# Reading an antibody interface, swap by swap

The target was the sulfur carrier subunit of molybdopterin synthase from Anaerolineaceae, and the binder was an antibody Fv.

Target sequence: MAYQVLLFATLKEKLGSNKISLDIEEPLTVADLLSHLFTLYPQLQPYQKRILVAVNQNYASPTQLVKPEDEIALFPPVSGG

Starting binder: VH: QVQLLESGGGLVQPGGSLRLSCAASGFTFSDYSMSWVRQAPGKGLEWVSGIRWFRGTTYYADSVKGRFTISRDNSKNTLYLQMNSLRAEDTAVYYCARLDDGDGGGGYLGYWGQGTLVTVSS VL: QSVLTQPPSASGTPGQRVTISCSGSSSIVDNYGLSWYQQLPGTAPKLLIYKNNERPSGVPDRFSGSKSGTSASLAISGLQSEDEADYYCSASHQLKVISVFGGGTKLTVL

Co-folded model of the target and the binder:
């Protein structure tokens, strides 16, 4: 079972997809997951310090553990307003 | 060009049922979460139900939970609302709307249909 | 008893600037970004402002949105008779597909 990572807004536009798969089966921290993603998708690297992560529809900290069955969503930072 | 067209409204007695449809075109329907929003005569807008693009998870306003069922058929580019056990307070124009990406975890209803009228009356 | 609060009515004369306020809890207003919808008499709502202050193509620049804290405003400058409509502020959750609406403001052009 691979991680499914949902992409929104400008992240979706940069990758041309609303989701991507990460072929990893072990549990990761959110920080580890992001590290793998930025290695595989350099287009996302400009966001790496500001990206927002939700796990199972709740915002998550970098140290939170995740598993491949978790729903993971990435958002660019809030702008405007 | 994005288009949404609702159908299936009409006159129904209390306790009856109706099925609304929303035909979508001009975009990749399977990529978007969708909502039903209603407006009773002379009243404001009320969100009724939503369905996600991812795994088709559904959400309902408390006022309709257990009576209404939202669904989608991505092969037909169509959103549905099955309305059972209808009550007079369900009388409204029902709008189909597409949820577009906003900032952070937010969104906005970027496109709306013209609506279909449901009247629940004896 | 909307989660977002708007005045029920507003008015102005042609050429004036009118503002419509929208307020709610910080958990809604801060987290989601606000959108505004215009509903002309007898028609469906149409997106007017999204992401607090963005205009979609085709919306004149005399419509503007702003947000400060838990309060947001829609401003209409150079008011025209065709601006007579109902205006709704709203917030939507992208993952839970929930939208909340203000009670709406009926704008009258005198």
């Amino acid at each position: 079972m691979a991680y499914q990572v949902l992409l929104f807004a400008t992240l979706k536009e940069k990758l041309g997809s609303n989701k991507i798969s990460l072929d990893i089966e072990e549990p990761l921290t959110v920080a580890d997951l992001l590290s793998h993603l930025f290695t595989l998708y350099p287009q996302l690297q400009p966001y790496q310090k500001r990206i927002l992560v939700a796990v199972n529809q709740n915002y998550a900290s970098p140290t939170q553990l995740v598993k491949p069955e978790d729903e993971i969503a990435l958002f660019p930072p809030v702008s405007g307003g | 060009q994005v288009q949404l067209l609702e159908s299936g409204g009409g006159l129904v007695q209390p306790g009856g049922s109706l099925r609304l449809s929303c035909a979508a075109s001009g975009f990749t329907f399977s990529d978007y979460s969708m909502s039903w929003v209603r407006q009773a005569p002379g009243k404001g807008l009320e969100w009724v139900s939503g369905i996600r693009w991812f795994r088709g998870t559904t959400y309902y306003a408390d006022s309709v939970k257990g009576r209404f069922t939202i669904s989608r058929d991505n092969s037909k580019n169509t959103l549905y609302l099955q309305m059972n056990s209808l009550r007079a307070e369900d009388t409204a124009v029902y709008y189909c709307a597409r949820l577009d990406d906003g900032d952070g975890g937010g969104g906005y209803l970027g496109y709306w249909g013209q609506g279909t009228l449901v009247t629940v009356s004896s | 008893q909307s989660v977002l609060t708007q005045p029920p009515s507003a008015s102005g004369t042609p050429g004036q600037r009118v503002t419509i306020s929208c307020s709610g809890s910080s958990s809604i207003v801060d987290n989601y970004g606000l959108s505004w919808y215009q509903q002309l008499p007898g028609t469906a709502p149409k997106l007017l402002i999204y992401k607090n202050n963005e205009r979609p193509s085709g919306v004149p620049d005399r419509f503007s949105g702003s947000k400060s804290g838990t309060s947001a405003s829609l401003a209409i400058s150079g008011l025209q008779s065709e601006d007579e409509a109902d205006y709704y502020c709203s917030a939507s959750h992208q993952l839970k597909v929930i939208s909340v609406f203000g009670g709406g403001t009926k704008l009258t052009v005198l």

The site combined target strand residues L6, L7, K19, A54, A73 and F75, helical K12, and loop residues F8, A9, N18, Q57, Y59, E69, D70, E71 and V78. Numbering runs sequentially along each chain, with antibody residues marked heavy or light. Every structure and outcome here was computed, and none was measured.

## 1. Heavy 102 and 104

Owing to two CDR-H3 swaps, G to H at position 102 and G to D at position 104, the modelled complex weakened greatly. Heavy H102 only grazed target A9, as glycine had. Heavy D104 settled against target V78, but heavy W53, D101 and D103 lost their packing on target F8, A9 and V78, respectively. The loop may have needed glycine's flexibility, and the starting design remained the running best.

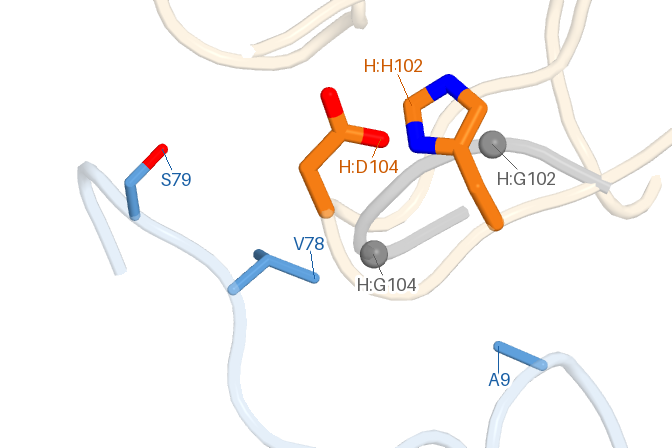
Heavy G102H and G104D near target A9, V78 and S79, with the old binder laid onto the new pose, old side chains gray, new ones orange and target residues blue. Dashes in these pictures mark polar contacts in a single prediction; the description keeps to bonds found in a majority of the models.

## 2. Heavy 105 and light 96

When G to T at heavy position 105 (CDR-H3) and K to R at light position 96 (CDR-L3) were applied, predicted binding went up. Threonine kept the backbone hydrogen bond to target Y59 and added packing on target Y59 and F75. Arginine, rich in donors, still lay against target Q57 and now hydrogen-bonded to it and to target N58. Either could have helped, and both were carried forward.

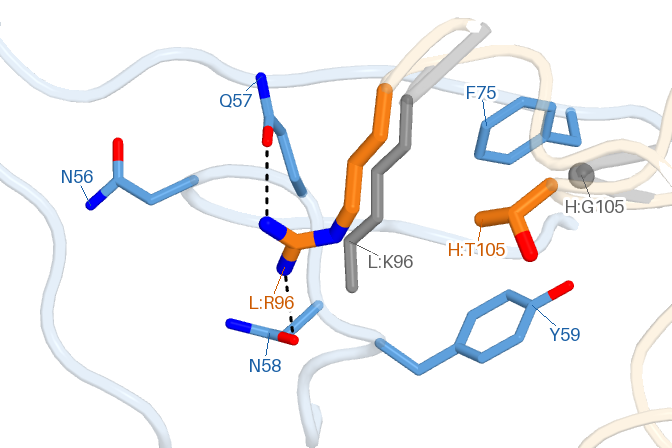
Heavy G105T and light K96R with target Q57, N58, Y59 and F75.

## 3. Heavy 105 and light 96

After T to P at heavy position 105 and R to K at light position 96, the binder was predicted to hold on more loosely than the running best. Proline, which has no backbone NH, kept the aromatic packing but lost the hydrogen bond to target Y59. Lysine gave up arginine's hydrogen bonds, and heavy W53 left target F8. The pair was dropped.

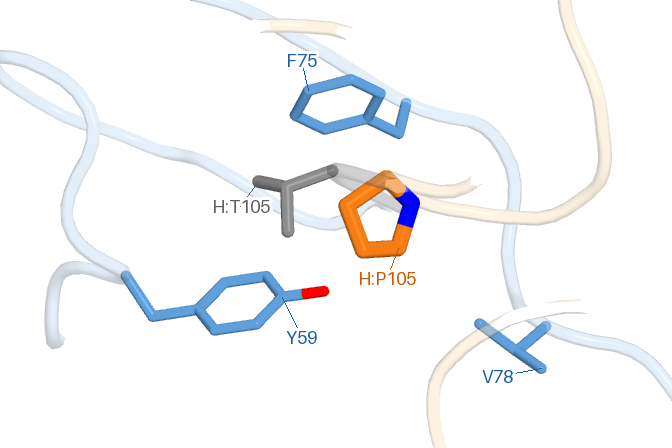
Heavy T105P with target Y59, F75 and V78.

## 4. Heavy 54 and 103

Relative to the running best, F to I at heavy position 54 (CDR-H2) and D to T at heavy position 103 (CDR-H3) gave a roughly equivalent predicted binder. Isoleucine kept target L6 but lost E71; threonine kept target V78 but lost a hydrogen bond to S79. A new salt bridge from heavy R55 to target E71 and a hydrogen bond from heavy T105 to target Y59 may have compensated. Neither swap was kept.

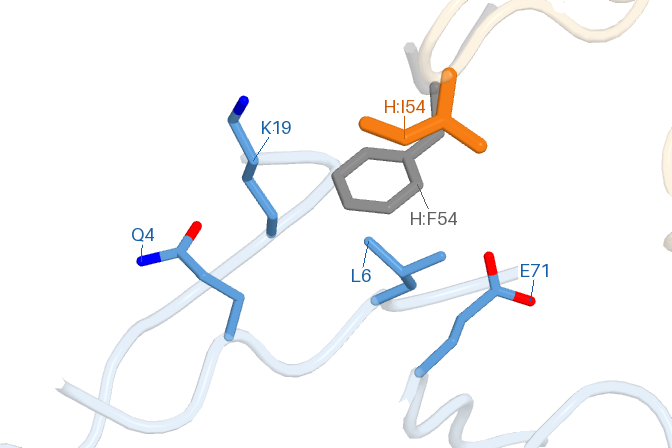
Heavy F54I with target Q4, L6, K19 and E71.

## 5. Heavy 54 and 101

Consider F to Y at heavy position 54 and D to G at heavy position 101 (CDR-H3), which together worsened predicted binding sharply. Tyrosine packed on target L6 and E71 as phenylalanine had. Glycine forfeited aspartate's packing on target F8 and A9, its hydrogen bond to the A9 backbone and its salt bridge with target K12. That loss was the likelier cause, though heavy W53 also left target F8. Both were discarded.

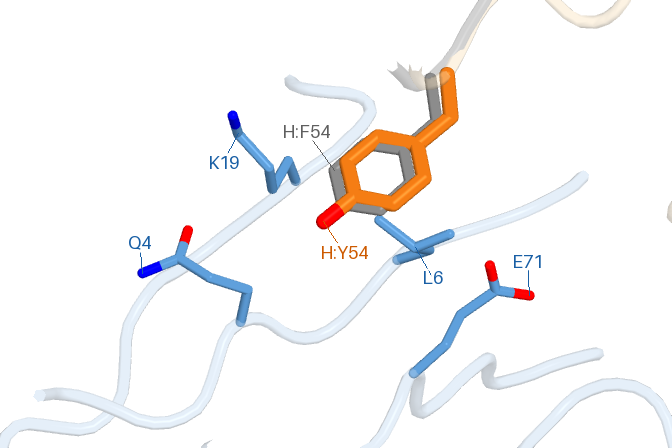
Heavy F54Y with target Q4, L6, K19 and E71.

## 6. Heavy 52 and light 95

Owing to R to Q at heavy position 52 (CDR-H2) and L to Y at light position 95 (CDR-L3), the computed complex became much weaker. Glutamine lost the salt bridge with target E71. Tyrosine kept leucine's packing on target F8, Q57, A73 and F75, reached A54, and hydrogen-bonded to E71 and the Q57 backbone. However, the pose shifted, perhaps to fit the ring, and heavy T105 lost its backbone hydrogen bond to target Y59. The running best stood.

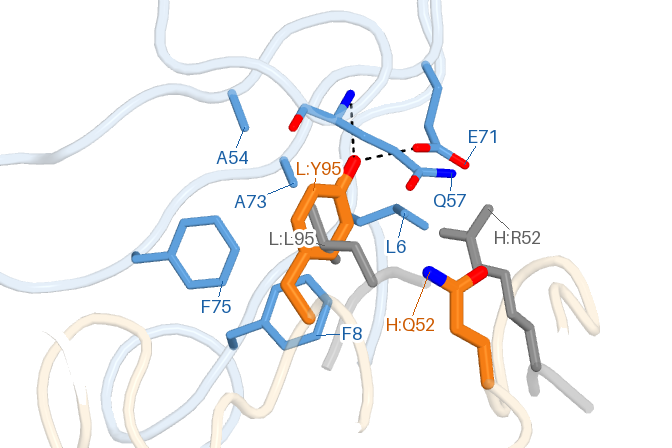
Light L95Y and heavy R52Q with target F8, A54, Q57, E71, A73 and F75.

## 7. Heavy 105 and light 94

When T to E at heavy position 105 and Q to F at light position 94 (CDR-L3) were applied, predicted binding fell steeply. No reliable pose emerged, so any explanation is tentative. A charge may have been unwelcome against target Y59 and F75, or a ring too bulky where glutamine had met target F8. Neither was retained.

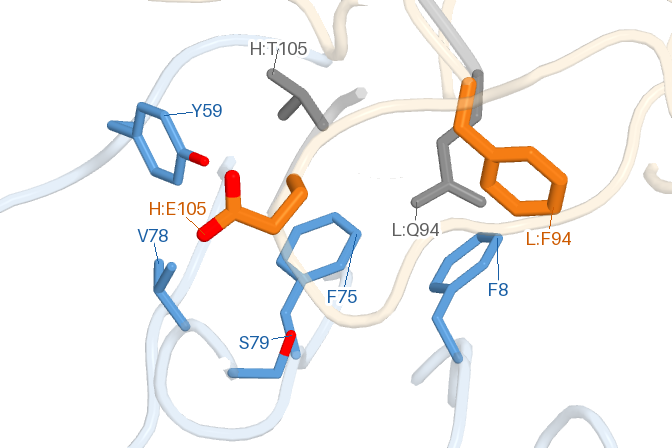
Heavy T105E and light Q94F, laid onto the earlier pose, near target F8, Y59 and F75.

## 8. Light 95 and 96

After L to P at light position 95 and R to L at light position 96, the expected hold was far looser than that of the running best. The binder could not be placed confidently. Proline may have distorted the loop facing target F8, A73 and F75, while leucine could not supply arginine's hydrogen bonds. Both were set aside.

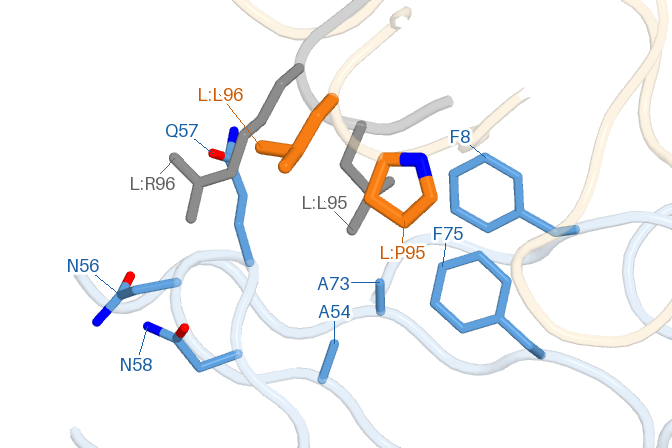
Light L95P and R96L near target F8, Q57, N58, A73 and F75.

## 9. Heavy 101 and light 94

Relative to the running best, D to V at heavy position 101 and Q to W at light position 94 made a much poorer predicted binder, with an uncertain pose. Valine had no charge to pair with target K12, and tryptophan may have crowded target F8. The pair went no further.

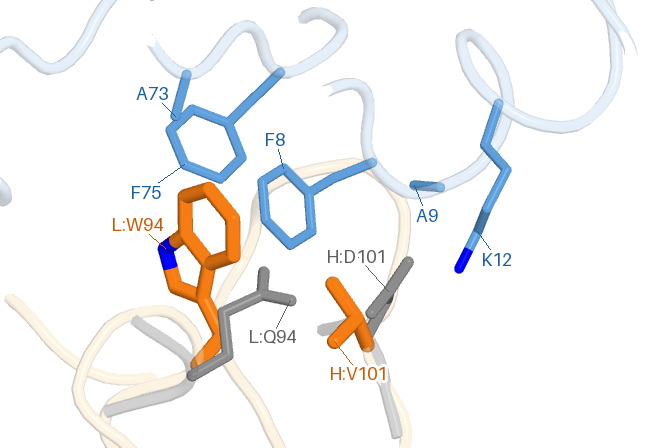
Heavy D101V and light Q94W, laid onto the earlier pose, near target F8, A9 and K12.

## 10. Heavy 31 and 101

Consider D to E at heavy position 31 (CDR-H1) and D to N at heavy position 101, which greatly worsened modelled binding and left no trustworthy pose. Asparagine kept aspartate's shape without its charge, suggesting that the salt bridge with target K12 mattered. The longer glutamate might also have upset heavy D31's hydrogen bond to target N18. Both aspartates stayed.

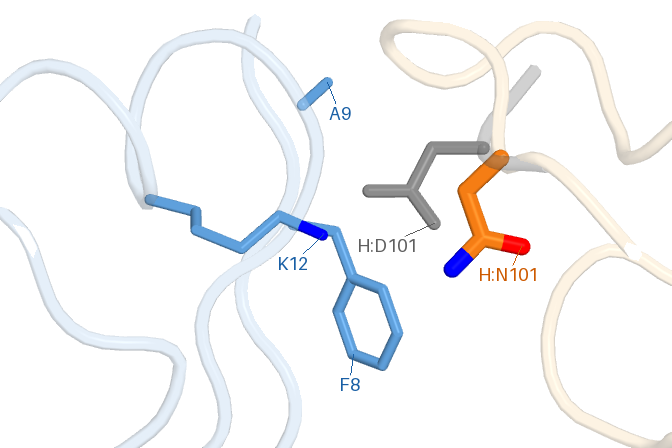
Heavy D101N, laid onto the earlier pose, near target F8, A9 and K12.

## 11. Heavy 53 and 103

Owing to W to E at heavy position 53 (CDR-H2) and D to G at heavy position 103, the predicted complex weakened severely, with no dependable pose. Tryptophan had covered target L6, F8 and N18, a largely nonpolar patch that probably suited glutamate poorly. Glycine also removed the side chain resting on target V78. Both swaps were dropped.

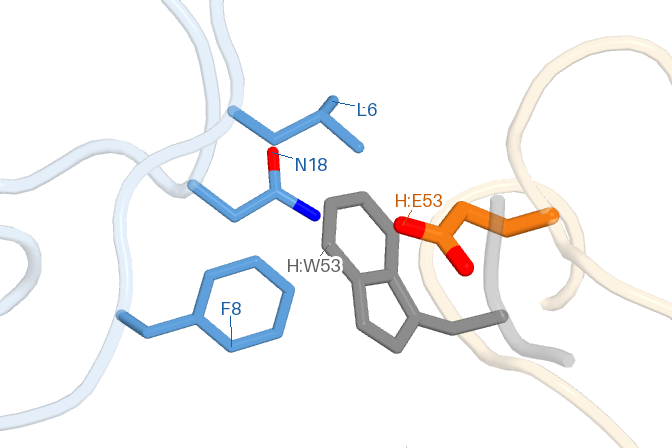
Heavy W53E near target L6, F8 and N18.

## 12. Heavy 31 and light 95

When D to G at heavy position 31 and L to F at light position 95 were applied, computed binding dropped a long way, and the pose was unresolved. Glycine removed the side chain that had served target N18. Phenylalanine, like tyrosine earlier, may have fitted leucine's niche poorly. The running best was unchanged.

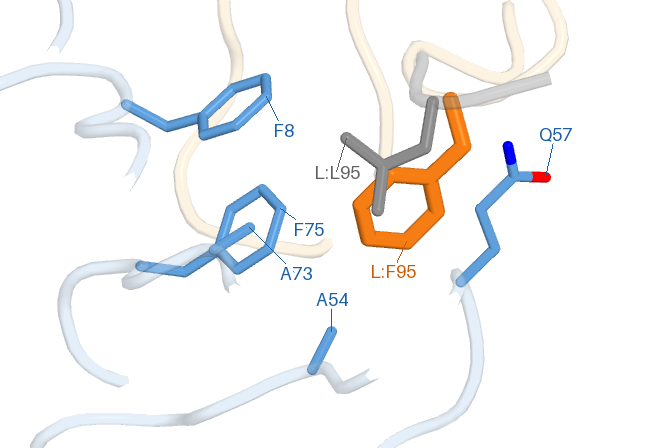
Light L95F near target F8, A54, Q57, A73 and F75.

## 13. Heavy 52 and 105

After R to Q at heavy position 52 and T to M at heavy position 105, the binder was predicted to hold on far more tightly than the running best. Flexible, nonpolar methionine kept threonine's contacts with target Y59 and F75 and extended onto Q57. Glutamine again gave up the salt bridge with target E71, and light R96 lost its hydrogen bond to target N58. However, heavy R55 now hydrogen-bonded to the target E69 and D70 backbone, and heavy F54 reached target F8. Both swaps were carried forward, though credit could not be divided between them.

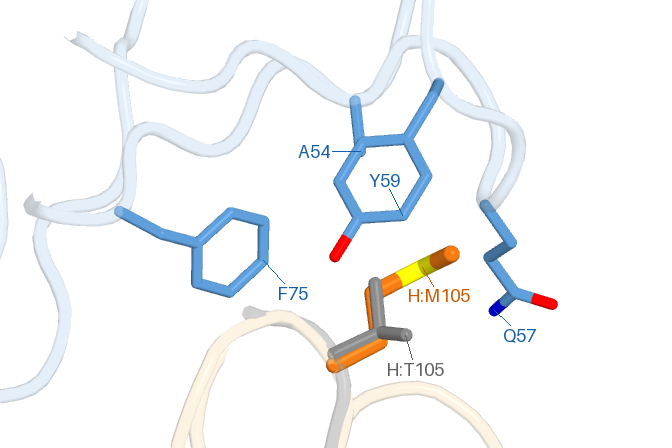
Heavy T105M with target A54, Q57, Y59 and F75.

## 14. Heavy 55 and 109

Relative to the running best, R to T at heavy position 55 (CDR-H2) and L to F at heavy position 109 (CDR-H3) made a poorer predicted binder. Threonine, probably too short, lost arginine's contacts with target E69, D70 and E71, and heavy Y59 lost its hydrogen bond to target Q57. Neither residue at heavy 109 touched the target steadily. The pair was not kept.

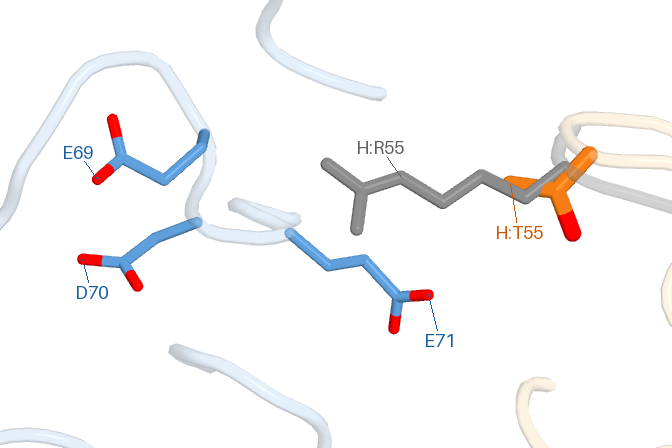
Heavy R55T near target E69, D70 and E71.

## 15. Heavy 102 and light 96

Consider G to S at heavy position 102 and R to K at light position 96, which worsened predicted binding. Serine, like glycine, merely brushed target A9, while lysine packed on target Q57, which arginine by now hardly reached. These contacts did not explain the decline, and both swaps were discarded.

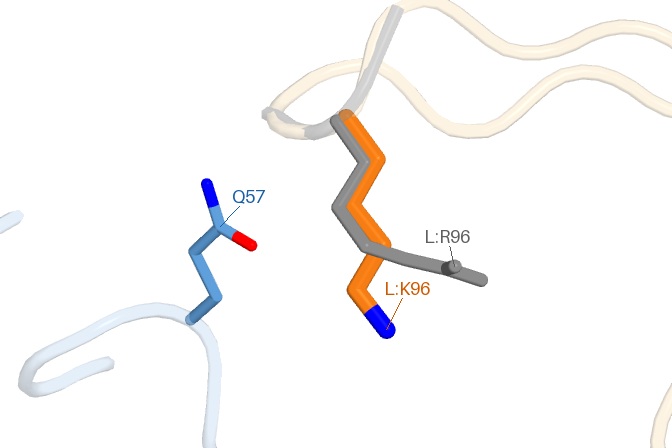
Light R96K with target Q57.

## 16. Heavy 105 and light 94

Owing to M to F at heavy position 105 and Q to F at light position 94, the modelled complex weakened drastically and had no credible pose. A rigid ring may not have followed methionine's path across target Q57, Y59 and F75, but light F94, also present in step 7, could equally have been responsible. Neither was adopted.

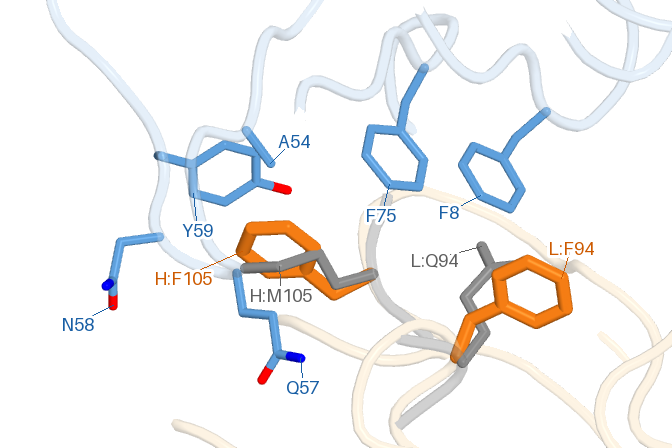
Heavy M105F and light Q94F near target F8, Q57, Y59 and F75.

## What this target wants

The best design came from step 13 and carried heavy R52Q, heavy G105M and light K96R. It had a confidently modelled interface and was predicted to bind far better than the start.

Final binder: VH: QVQLLESGGGLVQPGGSLRLSCAASGFTFSDYSMSWVRQAPGKGLEWVSGIQWFRGTTYYADSVKGRFTISRDNSKNTLYLQMNSLRAEDTAVYYCARLDDGDGMGGYLGYWGQGTLVTVSS VL: QSVLTQPPSASGTPGQRVTISCSGSSSIVDNYGLSWYQQLPGTAPKLLIYKNNERPSGVPDRFSGSKSGTSASLAISGLQSEDEADYYCSASHQLRVISVFGGGTKLTVL

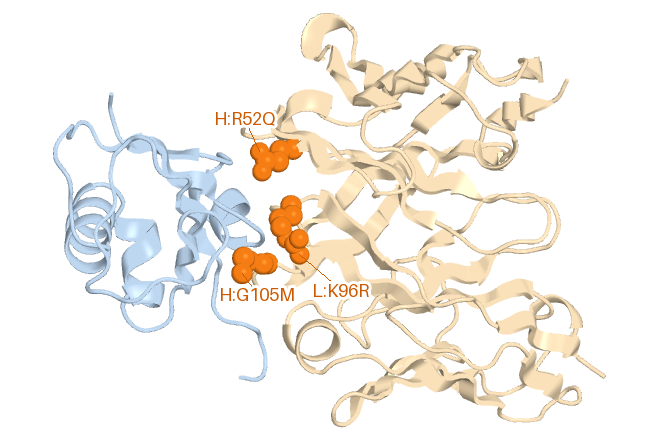
The whole final complex, target pale blue and binder pale orange, with side chains that differ from the start as orange spheres.

Because swaps came in pairs, single-position preferences remain inferences. The predictions favored covering target L6 and F8 with tryptophan at heavy 53 and a hydrophobic residue at heavy 54. They favored leucine at light 95 against target F8, A73 and F75, and flexible methionine at heavy 105 across target Q57, Y59 and F75, with its backbone free to hydrogen-bond.

Around that core, they favored aspartate at heavy 101 for target K12, aspartate at heavy 31 for target N18, and arginine at heavy 55 for the target's E69–E71 loop. Glutamine at heavy 52 and arginine at light 96 accompanied the predicted gains. The changes to avoid were removing the charge at heavy 101, putting acids at heavy 53 or 105, placing rings at light 94 or 95, and replacing the glycines at heavy 102 and 104.